A lone tryptophan sits among strands rich in acidic residues on the target, a DUF4926 domain-containing protein from Methylobacterium. The binder is an antibody Fv, numbered sequentially along each chain.

Target: MPTTFVLAPDAPLAIRELDTARLLLEVTDDEGREVPAGSVGTVVGVWNQGEAYEVEFVTPFQALATVESGQLVRVSEATP

Starting design: VH: EVQLVESGGGVVQPGRSLRLSCAASGFNFKHKPMHWVRQAPGKGPEWVAVINKDGNLTHSADSVKGRFTISRDNSFNTLYLQMNSLGPEDTAVYYCARNLIFRLFLVLPEDDFFWGQGTLVTVSS VL: QSVLTQPPSVSGAPGQRVTISCTGSSSNIVDGSYVHWYQQLPGRAPKLLIFDNDKRASGVPDRFSGSKSGTSASLAITGLQTEDEAYYYCQSYEYGGHYQVFGGGTKVTVL

The two are predicted to dock like this:
């Protein structure tokens, strides 16, 4: 059941493992490479109940990075 | 050449504390998450703790939570494990490791899997 | 505090094939996840043998191979040789628990 008011601007969205998320800012991956803002990845880990996330990217290149909660947004939350 | 050299192990009495160090070289230490893994005699490895590249996010196994603290000093390329309230169950070889934590579909090069040679901690009464 | 289940031991004569199973659950061995295998000689640190389910680490002979199916993985050693006598461990990741999970180990004995 979708709830459109969950997307209110001042309500935080819970990001969970296996969610798809988009970077709001460039981040450094585990190899020291820069993953551009706007990149979409899969959340593969959650630190400290959402303080930060481990995010896996395939595009523009394969990367794994730790991303602070304010640096990404969940891309998909609607029921299919 | 990647090197991880653990030190600080020894024989201690139950209830005591010990601090392990791991000197890293041959790679960009400040960009890598780091782990401690231990292996008790005759048993398989057990993951102990992880710390992110910046040192501000950590996670520890339930068996050591509240007693062990992982930390790092990126200016000296050193990983630490502070072990408090040690008991006989903590007897193990302790390895520091460079390893990826989590991935689902990512294909990565082999060289992201590297362990040191370990330092032995013996807790005996 | 999950562990992956491995048989405690397997054995074979030189030249034979042995396999080592590694059984997990849908929280650690799933479609899209990766299992790694380590070889450990006595008194030594574990050494990476197979990574990402089926890829051999550098210097590892072709007689070692890995596979994954369902919630299980398998390491096969063909053409068994005396230097293969060692302990072998599988490793995966525990989703939701934010930690690496290992198998208890399998001793391979060459008869």
């Amino acid at each position: 059941m979708p709830t459109t008011f969950v997307l209110a601007p001042d309500a935080p969205l819970a990001i969970r493992e296996l969610d798809t998320a988009r970077l709001l800012l460039e981040v450094t991956d585990d190899e020291g490479r820069e993953v551009p803002a706007g990149s979409v990845g899969t959340v593969v880990g959650v630190w400290n109940q959402g303080e930060a996330y481990e995010v896996e990217f395939v595009t523009p290149f394969q990367a794994l990075a730790t991303v602070e909660s304010g640096q990404l947004v969940r891309v998909s939350e609607a029921t299919p | 050449e990647v090197q991880l050299v653990e030190s600080g192990g020894g024989v201690v009495q139950p209830g005591r504390s010990l601090r392990l160090s791991c000197a890293a070289s041959g790679f960009n230490f400040k960009h890598k998450p780091m782990h401690w893994v231990r292996q008790a005699p005759g048993k398989g490895p057990e993951w102990v703790a992880v710390i992110n590249k910046d040192g501000n996010l950590t996670h520890s196994a339930d068996s050591v939570k509240g007693r062990f603290t992982i930390s790092r000093d990126n200016s000296f390329n050193t990983l630490y494990l502070q072990m408090n309230s040690l008991g006989p169950e903590d007897t193990a070889v302790y390895y520091c490791a460079r390893n990826l934590i989590f991935r689902l579909f990512l294909v990565l090069p082999e060289d992201d899997f590297f362990w040191g040679q370990g330092t032995l901690v013996t807790v005996s009464s | 505090q999950s562990v992956l289940t491995q048989p405690p031991s397997v054995s074979g004569a030189p030249g034979q094939r042995v396999t080592i199973s590694c059984t997990g659950s849908s929280s650690n061995i799933v479609d899209g996840s990766y299992v790694h295998w380590y070889q450990q000689l006595p008194g030594r640190a574990p050494k990476l043998l197979i990574f990402d389910n089926d890829k051999r680490a550098s210097g590892v002979p072709d007689r070692f191979s890995g596979s994954k199916s369902g919630t299980s993985a398998s390491l096969a050693i063909t053409g068994l040789q005396t230097e293969d006598e060692a302990y072998y461990y599988c490793q995966s990741y525990e989703y939701g628990g934010h930690y690496q999970v290992f198998g208890g180990g399998t001793k391979v004995t060459v008869l």

Nothing here is measured in a lab; every structure and outcome is a computed prediction.

## Candidate 1

Heavy-chain H59 grazes target W47, and light-chain Y93 hydrogen-bonds to target E17. In which direction do H to Y at position 59 and Y to V at position 93 push predicted binding?

Nowhere much. V93 loses the hydrogen bond, which seems dispensable here.

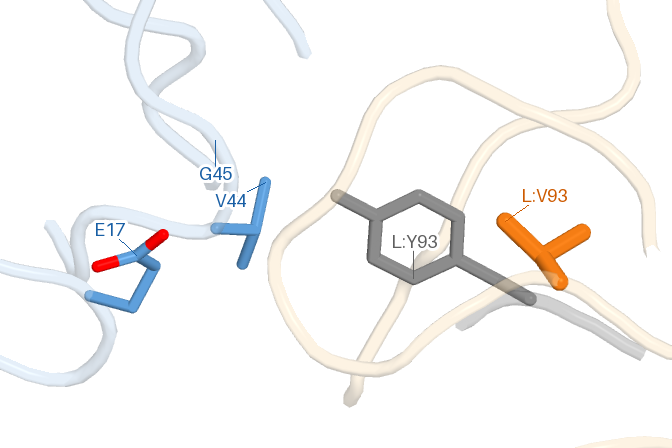
Light-chain Y to V at position 93 near target E17, with old side chain gray, new orange and target residues blue. Throughout, dashed lines are the polar contacts of just the one model drawn; the text counts only contacts that most of the models share.

## Candidate 2

Heavy-chain L57 rests against target W47 and A52; heavy-chain R103 brushes target V44 and E56. Do L to I at position 57 and R to K at position 103 reduce the predicted hold?

Yes, they do. No reliable pose emerges to explain why.

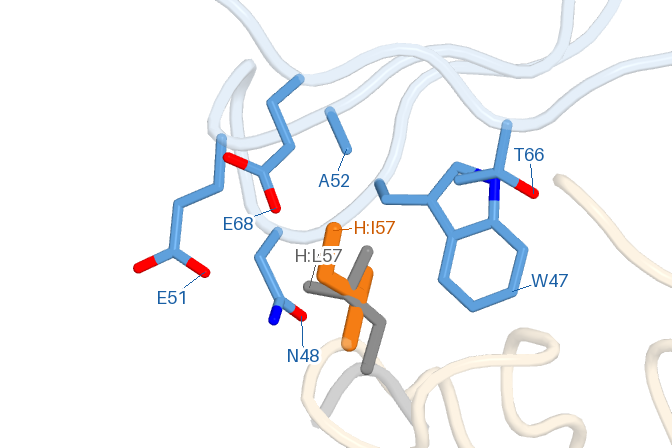
Heavy-chain L to I at position 57 near target W47 and A52.

## Candidate 3

Heavy-chain H31 grazes target D30, and light-chain H98 lies against target G45. With H to Y at position 31 and H to V at position 98, is predicted binding tighter or looser?

Tighter, and both substitutions are kept. Y31 covers target T28, D30, E31 and G32, while V98 meets target W47. Either patch of packing could account for the gain.

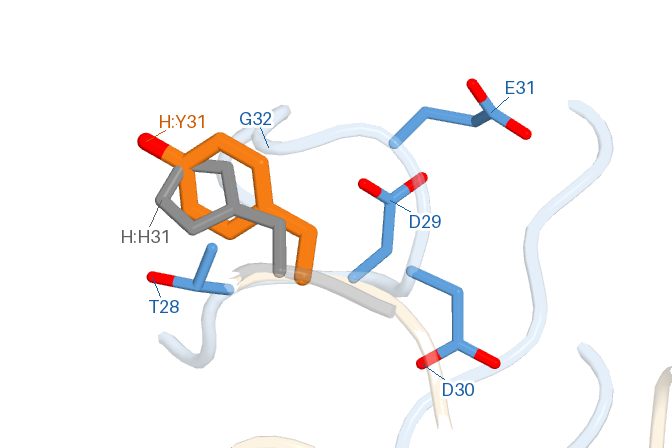
Heavy-chain H to Y at position 31 near target T28 through G32.

## Candidate 4

Heavy-chain F105 contacts target E56; light-chain G96 shares a backbone hydrogen bond with target V46. Would F to I at position 105 and G to I at position 96 be a predicted gain or loss?

Neither. I105 keeps a backbone bond to target E56 and reaches V58, perhaps offsetting the bond I96 loses.

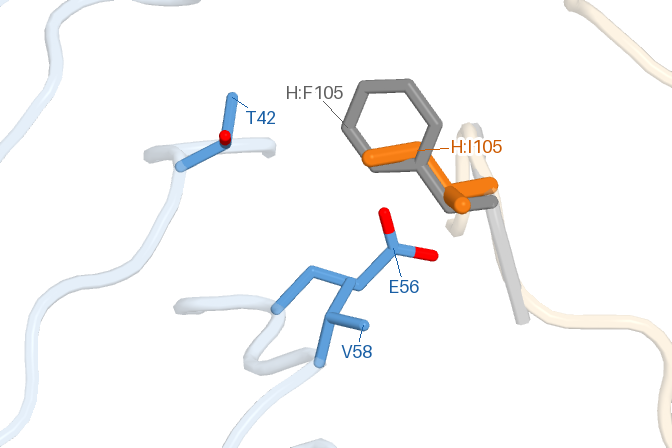
Heavy-chain F to I at position 105 near target E56 and V58.

## Candidate 5

Heavy-chain I101 lies against target E54, and light-chain V98 against target W47. Do I to G at position 101 and V to T at position 98 worsen predicted binding?

Yes. Both contacts fade, plausibly because glycine lacks a side chain and polar threonine suits the tryptophan less.

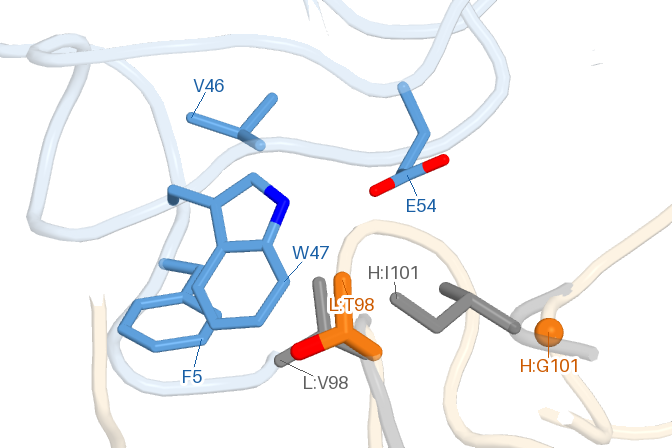
Light-chain V to T at position 98 and heavy-chain I to G at position 101 near target W47 and E54.

## Candidate 6

Heavy-chain I51 skims target W47; heavy-chain F102 presses against target V44. Imagine I to H at position 51 and F to L at position 102. How would predicted affinity compare with the best design so far?

It is lower. H51 has no lasting contact, and L102 only grazes the target, suggesting lost packing.

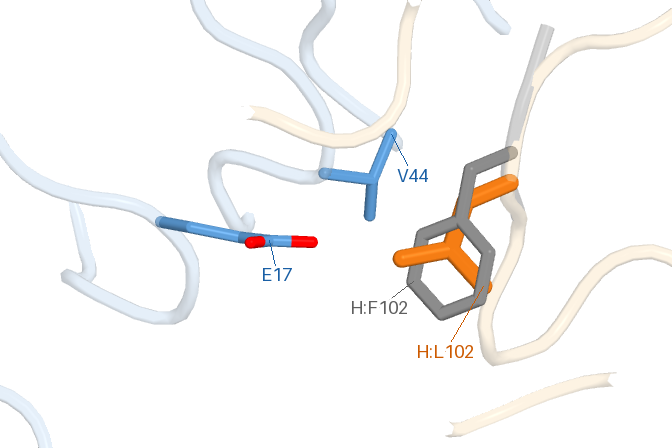
Heavy-chain F to L at position 102 near target E17 and V44.

## Candidate 7

Heavy-chain K32 salt-bridges target E31 and bonds to D30's backbone; heavy-chain L106 contacts target E56 and Q62. Which way do K to Y at position 32 and L to K at position 106 push predicted binding?

Downward. Tyrosine cannot form that salt bridge, but without a dependable pose the cause is uncertain.

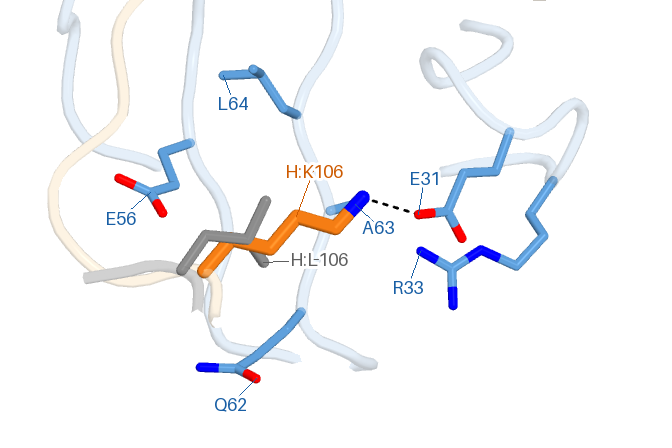
Heavy-chain L to K at position 106 near target E56 and Q62.

## Candidate 8

Heavy-chain L57 contacts target W47, E51 and A52; light-chain Y95 brushes target L18. Do L to Y at position 57 and Y to P at position 95 weaken the modelled hold?

No, it is about the same. Y57 adds contacts, including a hydrogen bond to target E68, without evident benefit.

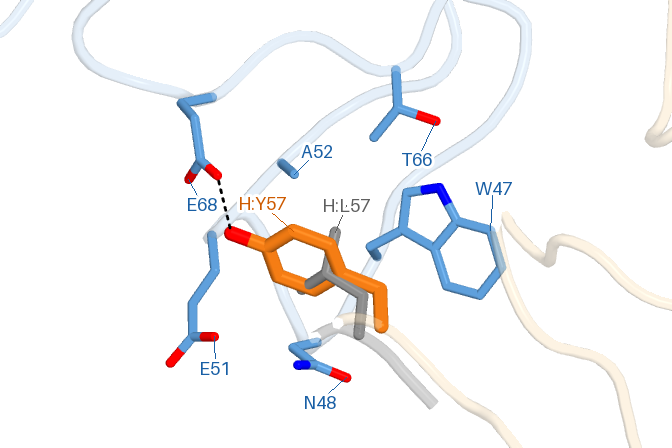
Heavy-chain L to Y at position 57 near target W47 and E68.

## Candidate 9

Heavy-chain Y31 covers the target's D30 turn; light-chain G96 bonds to target V46. With Y to F at position 31 and G to V at position 96, is modelled binding tighter or looser?

Neither. V96 loses the backbone bond, while F31 keeps tyrosine's contacts, suggesting the hydroxyl is unnecessary.

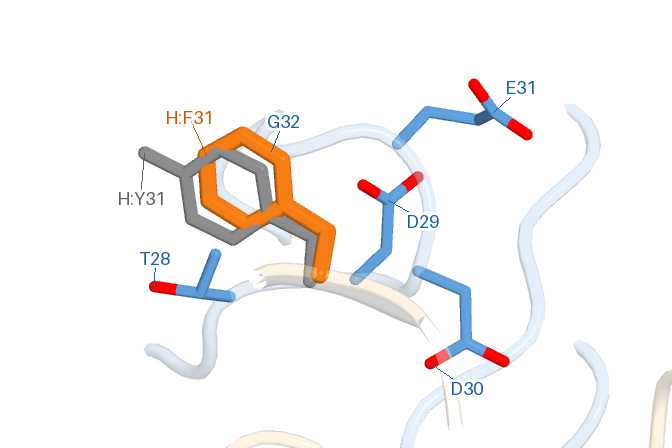
Heavy-chain Y to F at position 31 near target T28 through G32.

## Candidate 10

Light-chain G96 bonds to target V46, and light-chain G97 skims target V44 and G45. Would G to K at position 96 and G to Y at position 97 be a predicted gain or loss?

Neither one. K96 trades its bond for packing against target E17, and Y97 makes little contact.

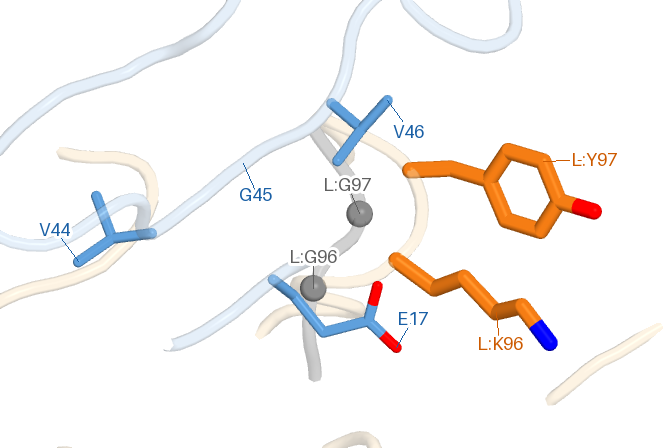
Light-chain G to K at position 96 and G to Y at position 97 near target E17 and V46.

## Candidate 11

Heavy-chain L100 grazes target D30; heavy-chain L104 contacts target L18, V44 and E56. Do L to Y at position 100 and L to I at position 104 worsen expected binding?

No, it is equivalent. Both new residues merely brush the target, so the contacts do not explain this tolerance.

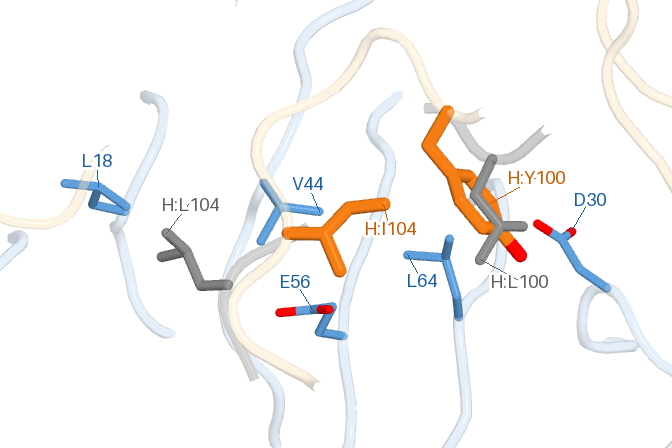
Heavy-chain L to I at position 104 and L to Y at position 100 near target E56 and L64.

## Candidate 12

Heavy-chain P33 skims target D30; heavy-chain L106 contacts target E56 and Q62. Imagine P to K at position 33 and L to V at position 106. How would predicted affinity compare?

It is far higher, and both substitutions carry forward. K33 salt-bridges target D30 and E54 and lies against W47. V106 retains leucine's contacts and adds target L64. Charge pairing is the likelier cause, though neither substitution is tested alone.

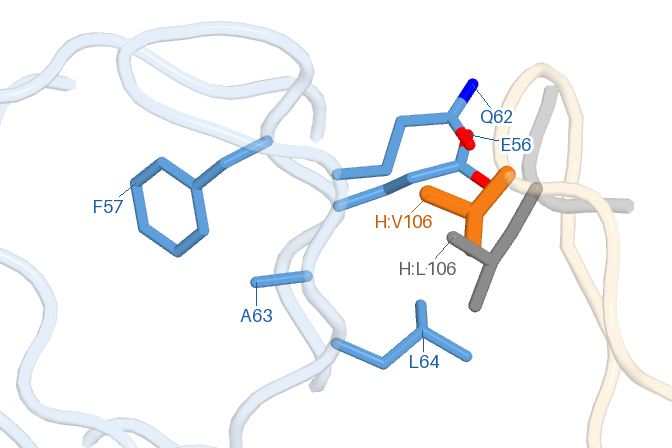
Heavy-chain L to V at position 106 near target E56, Q62 and L64.

## Candidate 13

Heavy-chain R103 meets target L64; heavy-chain F105 contacts target T42, E56 and V58. In which direction do R to Y at position 103 and F to K at position 105 push computed binding?

It stays put. Y103 adds packing against target V44 and E54, possibly compensating as K105 loses most contact.

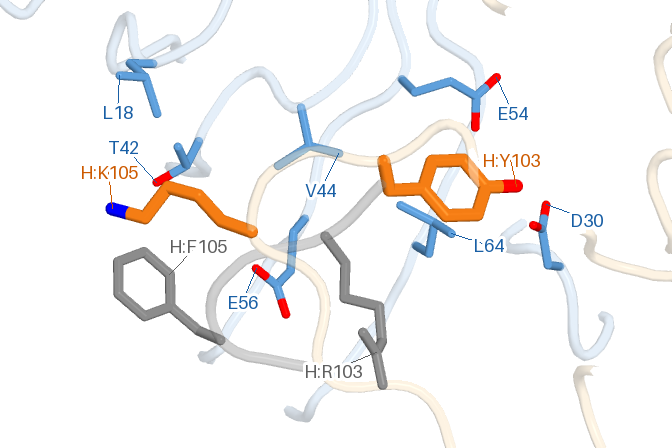
Heavy-chain F to K at position 105 and R to Y at position 103 near target E54 and E56, with the old binder overlaid on the new pose.

## Candidate 14

Heavy-chain L57 contacts target W47, E51 and A52; heavy-chain L104 contacts target V44 and E56. Do L to A at position 57 and L to H at position 104 reduce the predicted hold?

Yes, greatly. H104 preserves leucine's contacts, but A57 reaches only target W47, making the shortened side chain the likelier culprit.

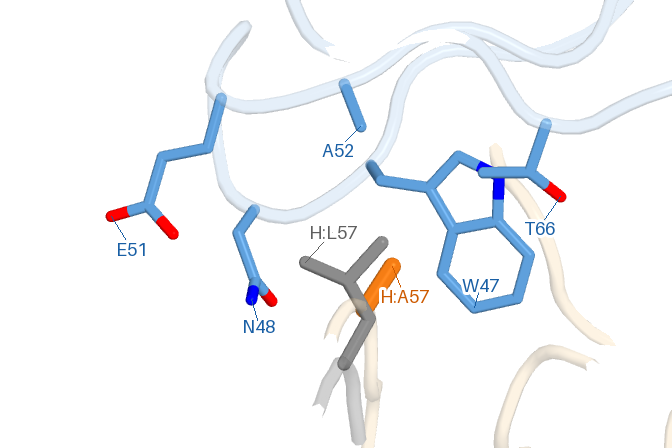
Heavy-chain L to A at position 57 near target W47, E51 and A52.

## Candidate 15

Heavy-chain L57 covers that same patch; heavy-chain V106 contacts target E56, Q62 and L64. With L to F at position 57 and V to I at position 106, is predicted binding tighter or looser?

Neither. F57 adds target E68 and I106 adds target A63, but the extra bulk seems unneeded.

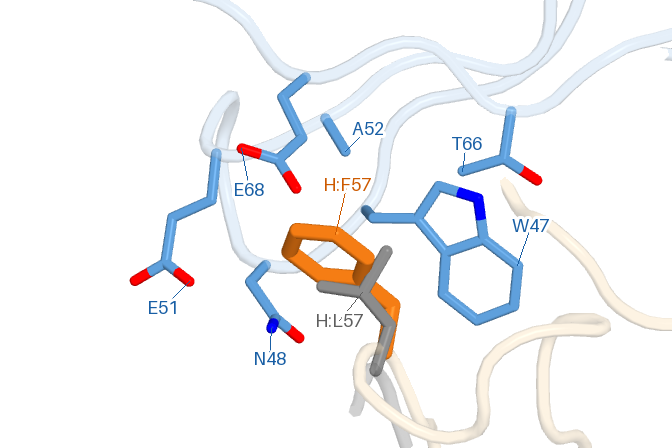
Heavy-chain L to F at position 57 near target W47 and E68.

## Candidate 16

Heavy-chain V50 presses against target W47, which heavy-chain I51 grazes. Would V to L at position 50 and I to S at position 51 be a predicted gain or loss?

A loss. Their contacts are unchanged and offer no explanation.

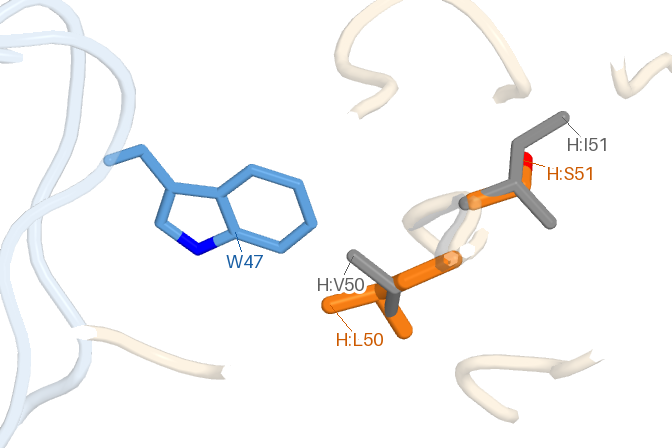
Heavy-chain V to L at position 50 and I to S at position 51 near target W47.

## Candidate 17

Light-chain G32 and Y93 make no lasting target contact in the best design so far. Do G to Y at position 32 and Y to K at position 93 worsen predicted binding?

No, it improves, and both are kept. Y32 hydrogen-bonds to target E17 and rests against L18; K93 salt-bridges target E17 and bonds to V44's backbone. Engaging that glutamate probably helps, through either or both.

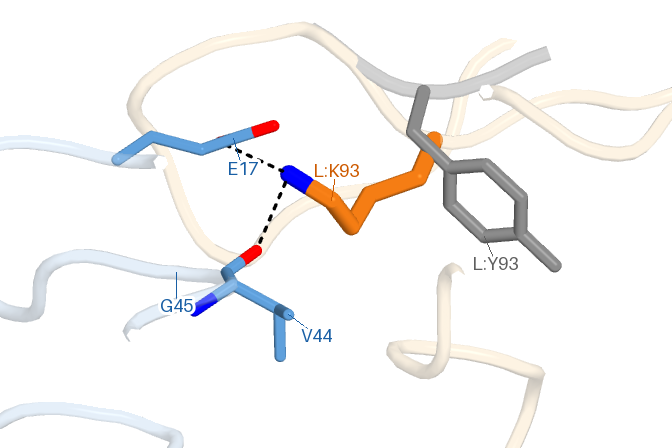
Light-chain Y to K at position 93 near target E17 and V44.

## Candidate 18

Light-chain Y95 lies against target E17; light-chain G97 skims target E17 and V44 through V46. Imagine Y to I at position 95 and G to S at position 97. How would predicted affinity compare?

It is roughly unchanged. S97 gains a backbone bond to target V46, perhaps balancing I95's reduced packing.

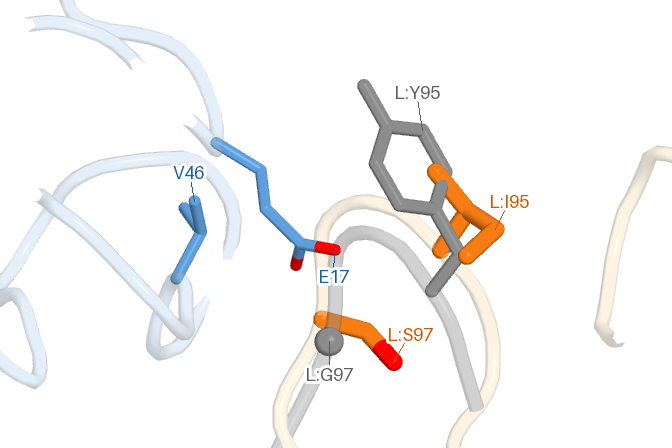
Light-chain G to S at position 97 and Y to I at position 95 near target E17 and V46.

## What the predictions favor

Candidate 17 is best overall, with predicted binding far above the start. It carries heavy-chain Y31, K33 and V106 and light-chain Y32, K93 and V98.

Final design: VH: EVQLVESGGGVVQPGRSLRLSCAASGFNFKYKKMHWVRQAPGKGPEWVAVINKDGNLTHSADSVKGRFTISRDNSFNTLYLQMNSLGPEDTAVYYCARNLIFRLFVVLPEDDFFWGQGTLVTVSS VL: QSVLTQPPSVSGAPGQRVTISCTGSSSNIVDYSYVHWYQQLPGRAPKLLIFDNDKRASGVPDRFSGSKSGTSASLAITGLQTEDEAYYYCQSKEYGGVYQVFGGGTKVTVL

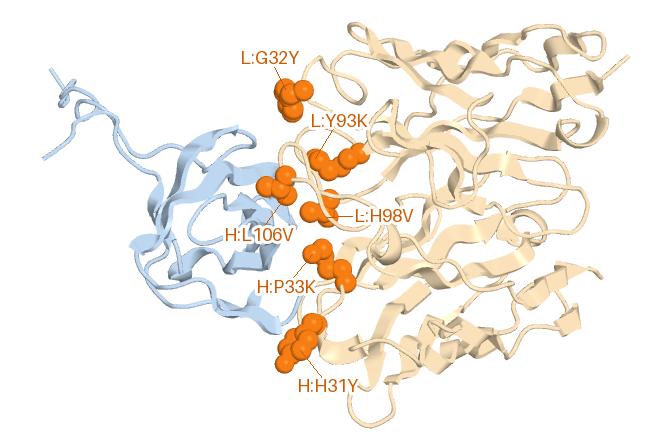
The final complex, with target pale blue, binder pale orange and substituted side chains as orange spheres.

The predictions favor lysines facing the target's acids: heavy-chain 32 and 33 for target D30, E31 and E54, and light-chain 93, alongside light-chain Y32, for target E17. They also favor an aromatic ring at heavy-chain 31 and hydrophobic packing around target W47 from heavy-chain 50 and 57 and light-chain 98. Heavy-chain 104 to 106 hold target E56 through their backbone and accept several side chains.

Because substitutions come in pairs, the warnings are tentative. Avoid alanine or isoleucine at heavy-chain 57, shrinking heavy-chain 101 or 102, disturbing heavy-chain 32, 50 or 51, lysine at heavy-chain 106 and threonine at light-chain 98.